The target is a putative Se/S carrier protein-like domain-containing protein from Eubacteriales.

Target sequence: MKQSRMILCRSQSEALLLSRKLSACGIDARLARPPRSPKVRSCSWGLEIETQASDWAADCLADMPPDVWSWEDGG

Starting antibody Fv, with heavy (H:) and light (L:) chains each numbered sequentially: VH: QVQLVQSGAEVKKPGSSVKVSCKASGYTFTNYAIHWVRQAPGQGLEWMGWIDPEDGNTQYNEKFKGRVTITADKSTSTAYMELSSLRSEDTAVYYCARPKGMTFYWGQGTTVTVSS VL: DIQMTQSPSSLSASVGDRVTITCKASQNINNNLAWYQQKPGKAPKSLISSASTLQSGVPSRFSGSGSGTDFTLTISSLQPEDFATYFCQQQKRRPWTFGQGTKVEIK

Backbone model:
Amino acid sequence: MKQSRMILCRSQSEALLLSRKLSACGIDARLARPPRSPKVRSCSWGLEIETQASDWAADCLADMPPDVWSWEDGG
Amino acid sequence: QVQLVQSGAEVKKPGSSVKVSCKASGYTFTNYAIHWVRQAPGQGLEWMGWIDPEDGNTQYNEKFKGRVTITADKSTSTAYMELSSLRSEDTAVYYCARPKGMTFYWGQGTTVTVSS
Amino acid sequence: DIQMTQSPSSLSASVGDRVTITCKASQNINNNLAWYQQKPGKAPKSLISSASTLQSGVPSRFSGSGSGTDFTLTISSLQPEDFATYFCQQQKRRPWTFGQGTKVEIK
Repeated sequence: MKQSRMILCRSQSEALLLSRKLSACGIDARLARPPRSPKVRSCSWGLEIETQASDWAADCLADMPPDVWSWEDGG
Repeated sequence: QVQLVQSGAEVKKPGSSVKVSCKASGYTFTNYAIHWVRQAPGQGLEWMGWIDPEDGNTQYNEKFKGRVTITADKSTSTAYMELSSLRSEDTAVYYCARPKGMTFYWGQGTTVTVSS
Repeated sequence: DIQMTQSPSSLSASVGDRVTITCKASQNINNNLAWYQQKPGKAPKSLISSASTLQSGVPSRFSGSGSGTDFTLTISSLQPEDFATYFCQQQKRRPWTFGQGTKVEIK
């Protein structure tokens, strides 16, 4: 049974950029609205990936500025 | 069907350079990175670096930094790896590879022999 | 860099034998480990990803297990076509590194 995890992005355009970067690394991501919470701004978007790809995804995005993305679940 | 077809075998002298090509087909070339990996005779595999063909960004294994250049030509769907200042220990089979989930599609390999 | 150490370096076995190959990482790589099969003169073939996920078209006699630092590839009943060298690879952190290989020979 697969588990999924969400990458939080500040906007849809950042989510699309990061989705493209993840795809280049072989990681499929599904664009989705994150669950509402106090830490999620109204313009936030998420990328759902397979949990087992988490370390590869973090390595793939290692060169991005540190505030562009975070784990929805805190990391 | 995804294919990576590499250029033919090369024999080179020490101190020269080699440029290996990797022509991709069966998918949108700019959607996936191209990795380069080598294997010396009787040895394991060694990751050299990769390129994102969309924007040309690269990352290299520090072992090869300064001697390796990886490029991509969108118009021909072809990636290249150039290794300079060749030494005898650079004799190896060189592979290009494209991600397939958390594994790879592999090219057929290009044998590069460096000898006097 | 994360070092990958395989054992044994080679083995001889008979058709039908259960074969076990191990791979040890120098630090925790969670489940970020792949296994490859390589026959002489051929490119590597992906067998297993994420330590235990069998790739499409790979016979069910192949299985992978382990997490953290210790991983195992098992061939439950060795076949003549399984003569090859097997490599593990960590994919936790670049530079990605490979084990030195285990050569499996048929007696």

All structures and binding outcomes here are computational estimates, and none has been measured.

## Variant 1: H:W50L and H:E54Q

With W to L at position 50 and E to Q at position 54, both in CDR-H2, predicted binding is far weaker than for the starting design. Originally, H:W50 grazes the target's C25 and H:E54 lies against its R20. The variant cannot be placed reliably on the target, so its contacts are unknown. Losing either aromatic bulk or a negative charge near arginine could be responsible. The starting sequence remains the working design.

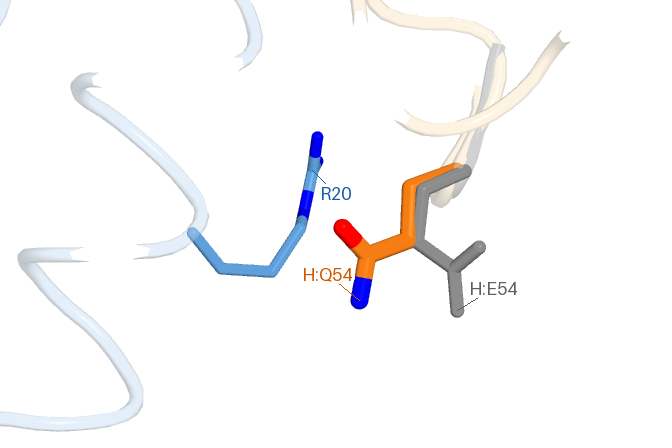
H:E54Q near target R20, with the variant laid onto the earlier pose and, as in all close-ups, the old side chain gray, the new one orange and target residues blue. The close-ups each come from a single predicted structure, whose polar contacts are dashed; the text follows the consensus of the predictions, so the two can differ.

## Variant 2: H:E54Y

In the variant with E to Y at heavy-chain position 54, the modelled interaction is strengthened. Like the glutamate, H:Y54 rests against target R20, and its ring may offer a broader surface for arginine's flat, charged end. Elsewhere, H:M102 loses its packing against target Q52. The tyrosine is carried into the working design.

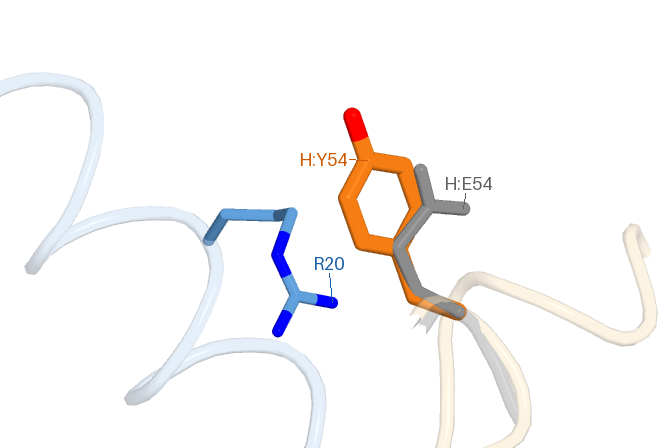
H:E54Y beside target R20.

## Variant 3: H:Y32V and H:F104W

The predicted interaction suffers greatly from Y to V at position 32 in CDR-H1 together with F to W at position 104 in CDR-H3. H:Y32 lightly touches target S23, A24 and G26, and valine no longer reaches G26. H:W104 skims target W56 just as phenylalanine does. Such small differences do not explain so large a drop, and neither change is kept.

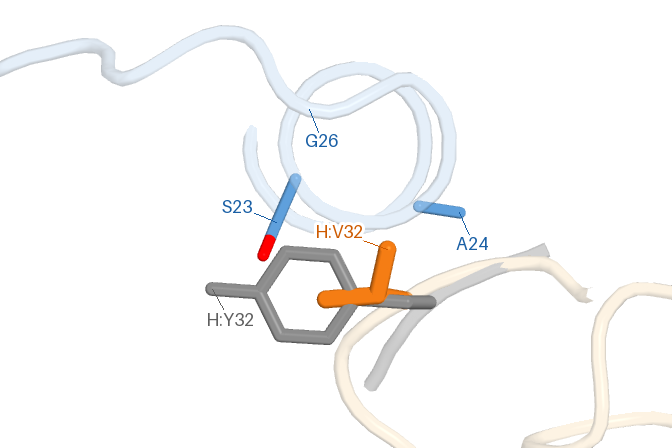
H:Y32V with target S23, A24 and G26.

## Variant 4: H:M102L and H:F104L

Changing M to L at position 102 and F to L at position 104, both in CDR-H3, gives a better predicted binder than the working design. H:M102 sits against target A53 and W56, whereas H:L102 sits against Q52 and A53. H:L104 gives up phenylalanine's faint contact with W56.

New packing appears elsewhere: H:W50 against target C25, H:P99 against G26 and L:R93 against D59. The compact leucines may let the surrounding loops settle closer, though their separate contributions are unknown. Both join the working design.

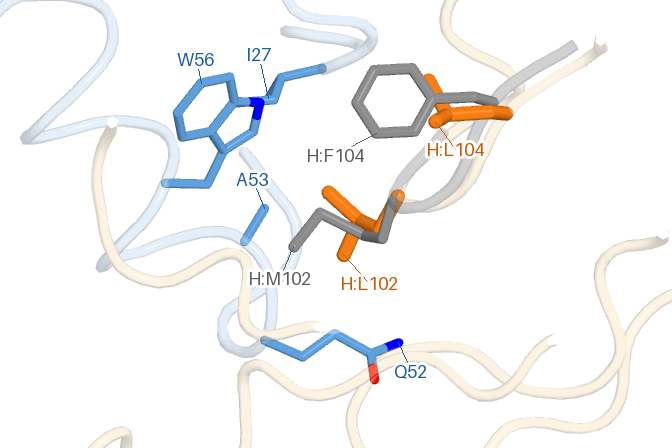
H:M102L and H:F104L with target I27, Q52, A53 and W56.

## Variant 5: H:N57D and L:T53Y

With N to D at position 57 in CDR-H2 and T to Y at position 53 in CDR-L2, computed binding is much weaker. H:N57 only brushes target D63, while H:D57 forms a salt bridge with K21, as H:D52 now does too. However, L:T53's hydrogen bond to target Q52 gives way to a glancing tyrosine contact, and H:W50 loses its packing against C25. The added salt bridges apparently fail to offset the costs, and the working design stands.

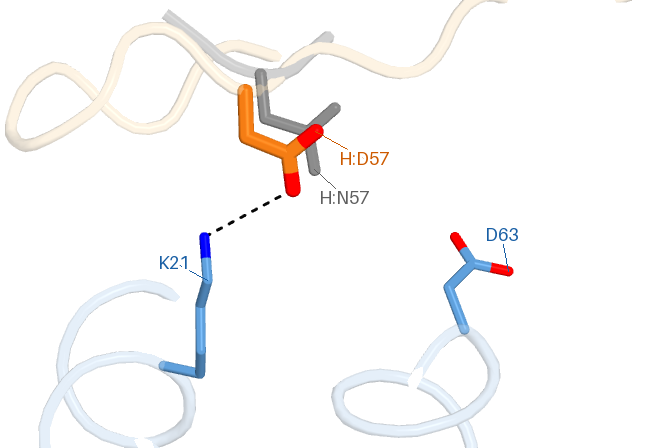
H:N57D with target K21 and D63.

## Variant 6: H:D52W and L:N31T

In the variant with D to W at position 52 in CDR-H2 and N to T at position 31 in CDR-L1, the predicted interaction is weakened. H:D52's salt bridge with target R20 is replaced by tryptophan packing against R20, K21 and A24. L:T31 loses asparagine's light touch on target Q52. H:Y54 gains a hydrogen bond to R20, but H:N31 loses its backbone bond to S23. This basic patch may prefer a complementary charge to extra bulk, though the paired changes leave that uncertain. Both are dropped.

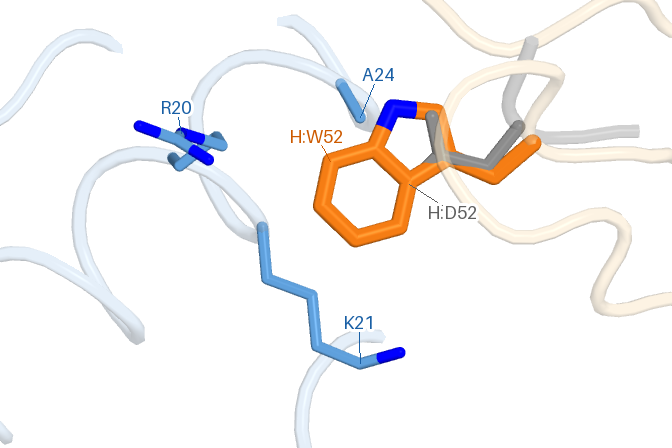
H:D52W with target R20, K21 and A24.

## Variant 7: L:K92S

The modelled interaction suffers badly from K to S at position 92 in CDR-L3. L:K92 lies along target D55, but serine makes no lasting contact. Although H:L102 picks up target W56, the contacts of H:N31 with S23, H:W50 with C25 and L:R93 with D59 are lost. Since this is the only change, it suggests that a long, positive side chain beside D55 helps seat the whole antibody. The lysine stays.

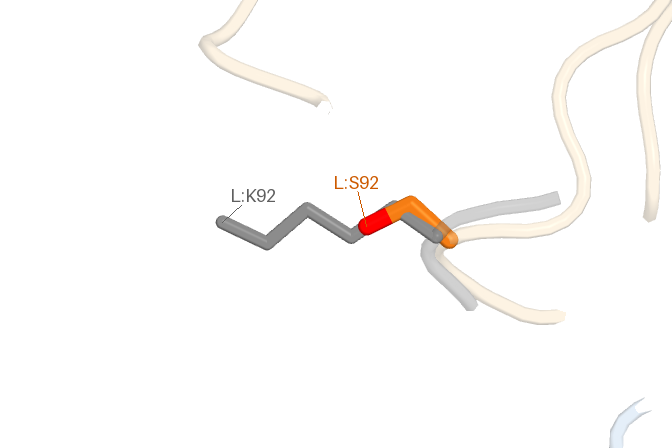
L:K92S, with the earlier binder laid onto the new pose and no target residue close enough to draw.

## Variant 8: L:N32L and L:K92R

Combining N to L at position 32 in CDR-L1 with K to R at position 92 in CDR-L3 yields a far worse predicted binder. In the working design, both residues rest against target D55, and L:N32 also hydrogen-bonds to it. No dependable arrangement emerges for the variant. Leucine cannot supply that hydrogen bond, which is a plausible cause, but the bulkier arginine may contribute too. Neither change is adopted.

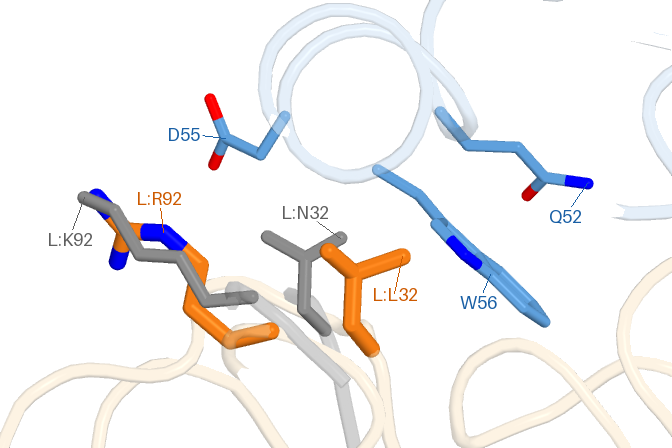
L:K92R and L:N32L with target Q52, D55 and W56.

## Variant 9: H:Y54R

With Y to R at heavy-chain position 54, binding is expected to be far weaker than for the working design. H:Y54 lies against target R20, whereas the arginine variant has no trustworthy modelled position on the target. Repulsion is a likely reason, since the change brings a positive charge toward R20 and the neighbouring K21. The tyrosine is retained.

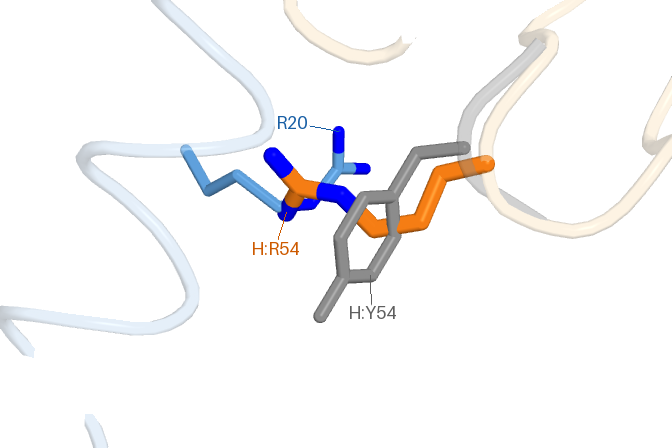
H:Y54R near target R20, with the variant laid onto the earlier pose.

## Variant 10: H:Y54E and L:Q91N

In the variant with Y to E at heavy-chain position 54 and Q to N at position 91 in CDR-L3, the computed interaction is roughly preserved. Glutamate takes over tyrosine's packing against target R20, and H:D52 gains a salt bridge with K21. L:Q91 presses against target W56, which the shorter asparagine only just reaches. Either the gains and losses balance or both changes matter little. The working design is unchanged.

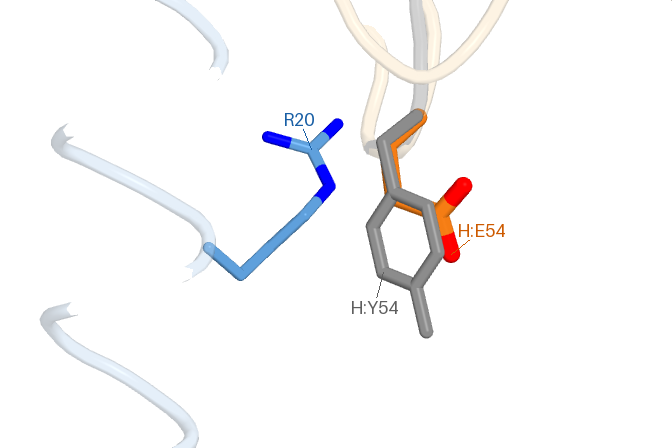
H:Y54E beside target R20.

## Variant 11: H:Y32W and H:L102F

The predicted interaction suffers severely from Y to W at position 32 and L to F at position 102, both in the heavy chain. Beforehand, H:Y32 brushes target S23 and A24, and H:L102 fits against Q52 and A53. The variant's placement is too uncertain to show new contacts. Both side chains grow, so crowding is possible, but it cannot be assigned to either. Both changes are discarded.

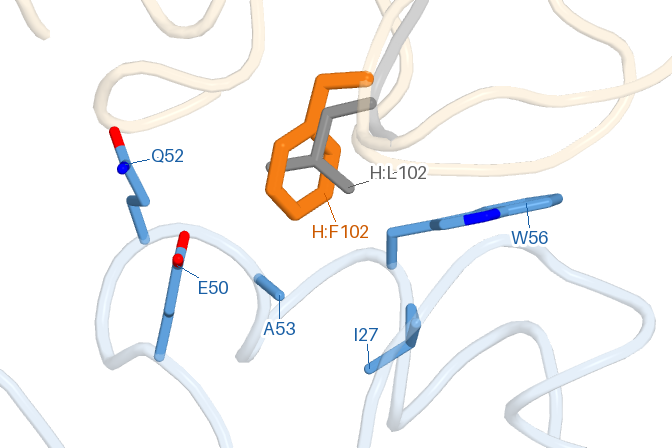
H:L102F with target I27, E50, Q52, A53 and W56, with the variant laid onto the earlier pose.

## Variant 12: H:Y32A and L:N31S

Changing Y to A at heavy-chain position 32 and N to S at light-chain position 31 makes a worse predicted binder. H:A32 keeps the light contact with target S23 and A24, while L:S31 loses the marginal one with Q52. Farther away, H:L102 gains packing against target W56, but L:R93 loses its contact with D59, and L:R94 loses both its packing against W56 and a backbone hydrogen bond to D59. The cost may therefore be indirect, through a shift in how the antibody sits. Neither change is kept.

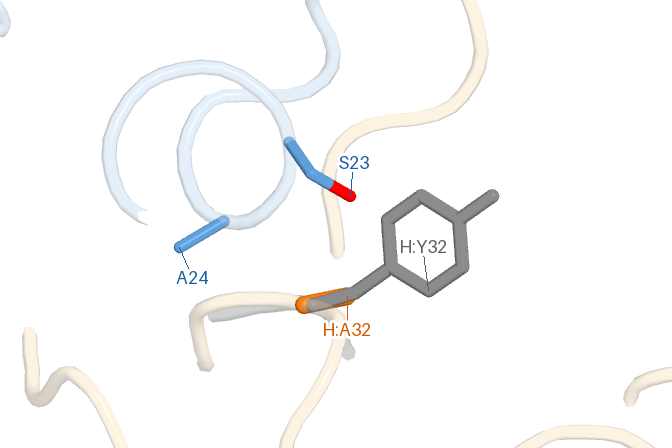
H:Y32A with target S23 and A24.

## Variant 13: H:N31I and H:L102F

With N to I at position 31 and L to F at position 102 in the heavy chain, modelled binding is much weaker. H:I31 retains the backbone-to-backbone hydrogen bond with target A24 but loses the bond that H:N31 makes to S23. H:F102 meets target Q52 and A53, as leucine does. These contacts hardly account for the size of the loss. Phenylalanine here is suspect after also appearing in variant 11, but both variants carry a second change. The working design stays as it is.

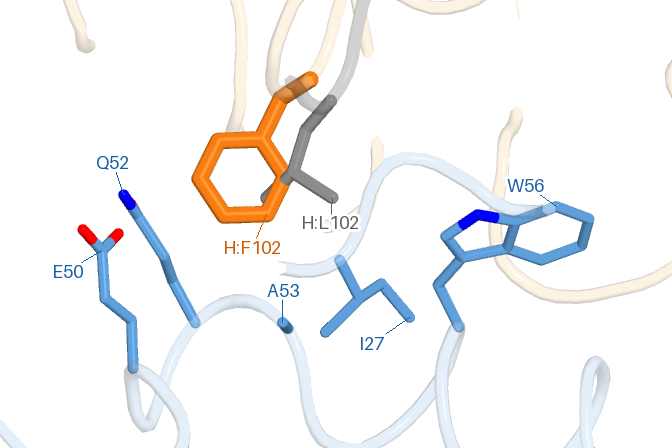
H:L102F with target I27, E50, Q52, A53 and W56.

## Variant 14: H:Y54E

In the variant with only Y to E at heavy-chain position 54, the predicted interaction is essentially preserved. Both side chains lie against target R20, and H:T30 gains a backbone hydrogen bond to it. Tyrosine's advantage in variant 2 thus seems to depend on context, as it is not evident with the CDR-H3 leucines present. Comparison with variant 10 also suggests that L:Q91N has little effect. The working design keeps H:Y54.

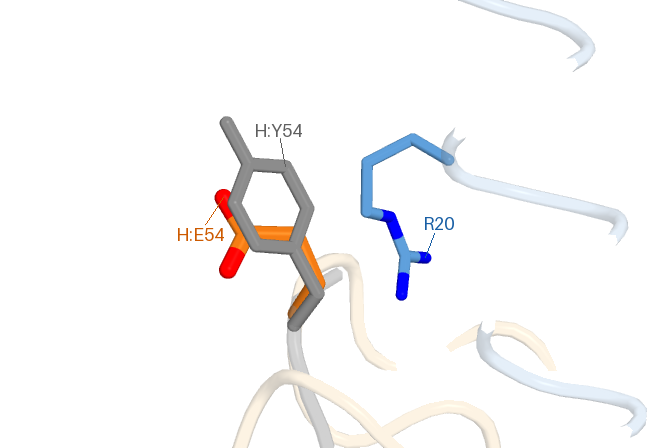
H:Y54E against target R20.

## Variant 15: L:R94K

The computed interaction suffers from R to K at position 94 in CDR-L3. L:R94 lies against target W56 and holds D59 through a salt bridge and hydrogen bonds involving the backbone. Lysine keeps only the salt bridge. L:R93 also loses its packing against D59, while H:L102 gains contact with W56. Charge alone appears insufficient: arginine's flat, branched end offers packing surface and hydrogen-bonding options that lysine lacks. The arginine remains.

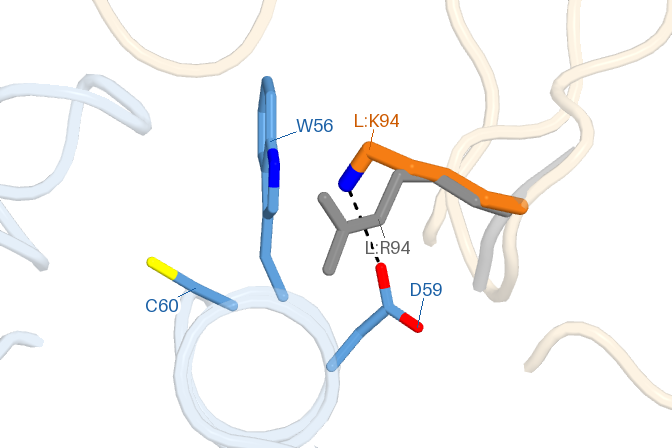
L:R94K with target W56, D59 and C60.

## Variant 16: H:Y54R and L:Q91N

Pairing Y to R at heavy-chain position 54 with Q to N at light-chain position 91 gives a much worse predicted binder. The original residues rest against target R20 and W56, respectively, but the variant yields no reliable complex. H:Y54R does the same alone, and L:Q91N is tolerated in variant 10, so positive charge beside R20 is again the likelier cause. Neither change goes forward.

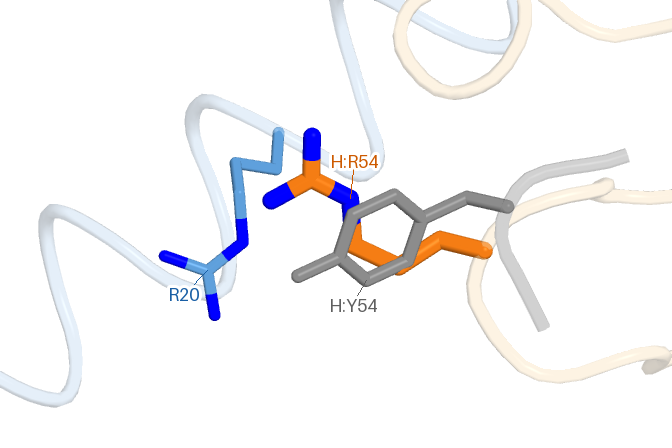
H:Y54R near target R20.

## Variant 17: L:Q91I and L:W96L

With Q to I at position 91 and W to L at position 96, both in CDR-L3, predicted binding is stronger than for the working design. Both positions contact target W56 before and after. Branched, nonpolar side chains may fit its ring more snugly than a polar glutamine and a bulky tryptophan, although the contacts do not show which change helps. Both are carried forward.

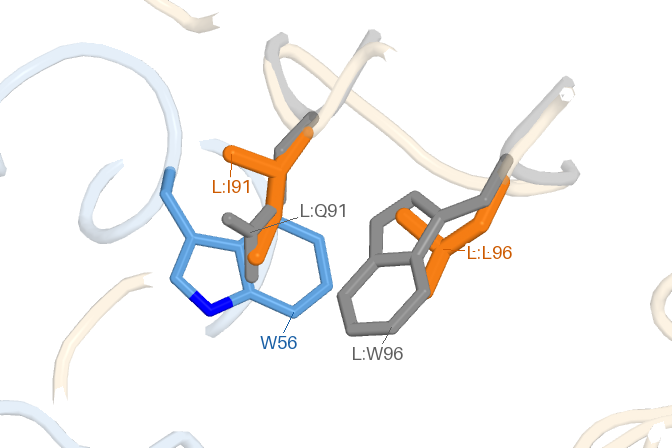
L:W96L and L:Q91I around target W56.

## The resulting design

Variant 17 is the best design overall, combining H:E54Y, H:M102L, H:F104L, L:Q91I and L:W96L. It is predicted to bind far better than the starting antibody, with a confidently modelled interface.

Final sequence: VH: QVQLVQSGAEVKKPGSSVKVSCKASGYTFTNYAIHWVRQAPGQGLEWMGWIDPYDGNTQYNEKFKGRVTITADKSTSTAYMELSSLRSEDTAVYYCARPKGLTLYWGQGTTVTVSS VL: DIQMTQSPSSLSASVGDRVTITCKASQNINNNLAWYQQKPGKAPKSLISSASTLQSGVPSRFSGSGSGTDFTLTISSLQPEDFATYFCQQIKRRPLTFGQGTKVEIK

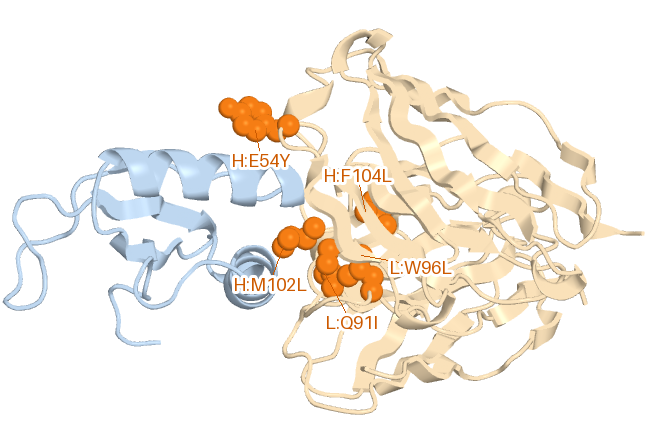
The whole final complex, with the target pale blue, the binder pale orange and side chains that differ from the start shown as orange spheres.

## What this target wants from a binder

Around the target's helical stretch from Q52 to D59, the predictions favor nonpolar packing flanked by polar and positive side chains. L:I91 and L:L96 work as a pair against W56, and H:L102 covers Q52 and A53, having improved the prediction together with H:L104. L:S50 hydrogen-bonds to Q52, and L:N30 and L:N32 to D55. The clearest evidence, from single changes, favors lysine over serine at L:92 beside D55, and arginine over lysine at L:94, where it engages both W56 and D59. L:R93 adds packing against D59.

At the target's basic R20 and K21, the predictions favor aspartate at H:52 and tyrosine or glutamate at H:54, and strongly disfavor arginine at H:54. Nearby, the backbones of H:N31 and H:A33 hydrogen-bond to A24, while H:W50, H:P99 and H:Y32 cover C25 and G26.

More tentatively, since the evidence comes from paired changes, the predictions argue against replacing H:Y32, putting phenylalanine at H:102, or giving up the polar side chains at H:N31, L:N32 and L:T53. An added salt bridge or a larger ring does not by itself ensure better predicted binding, so the contacts across the rest of the interface need checking after every change.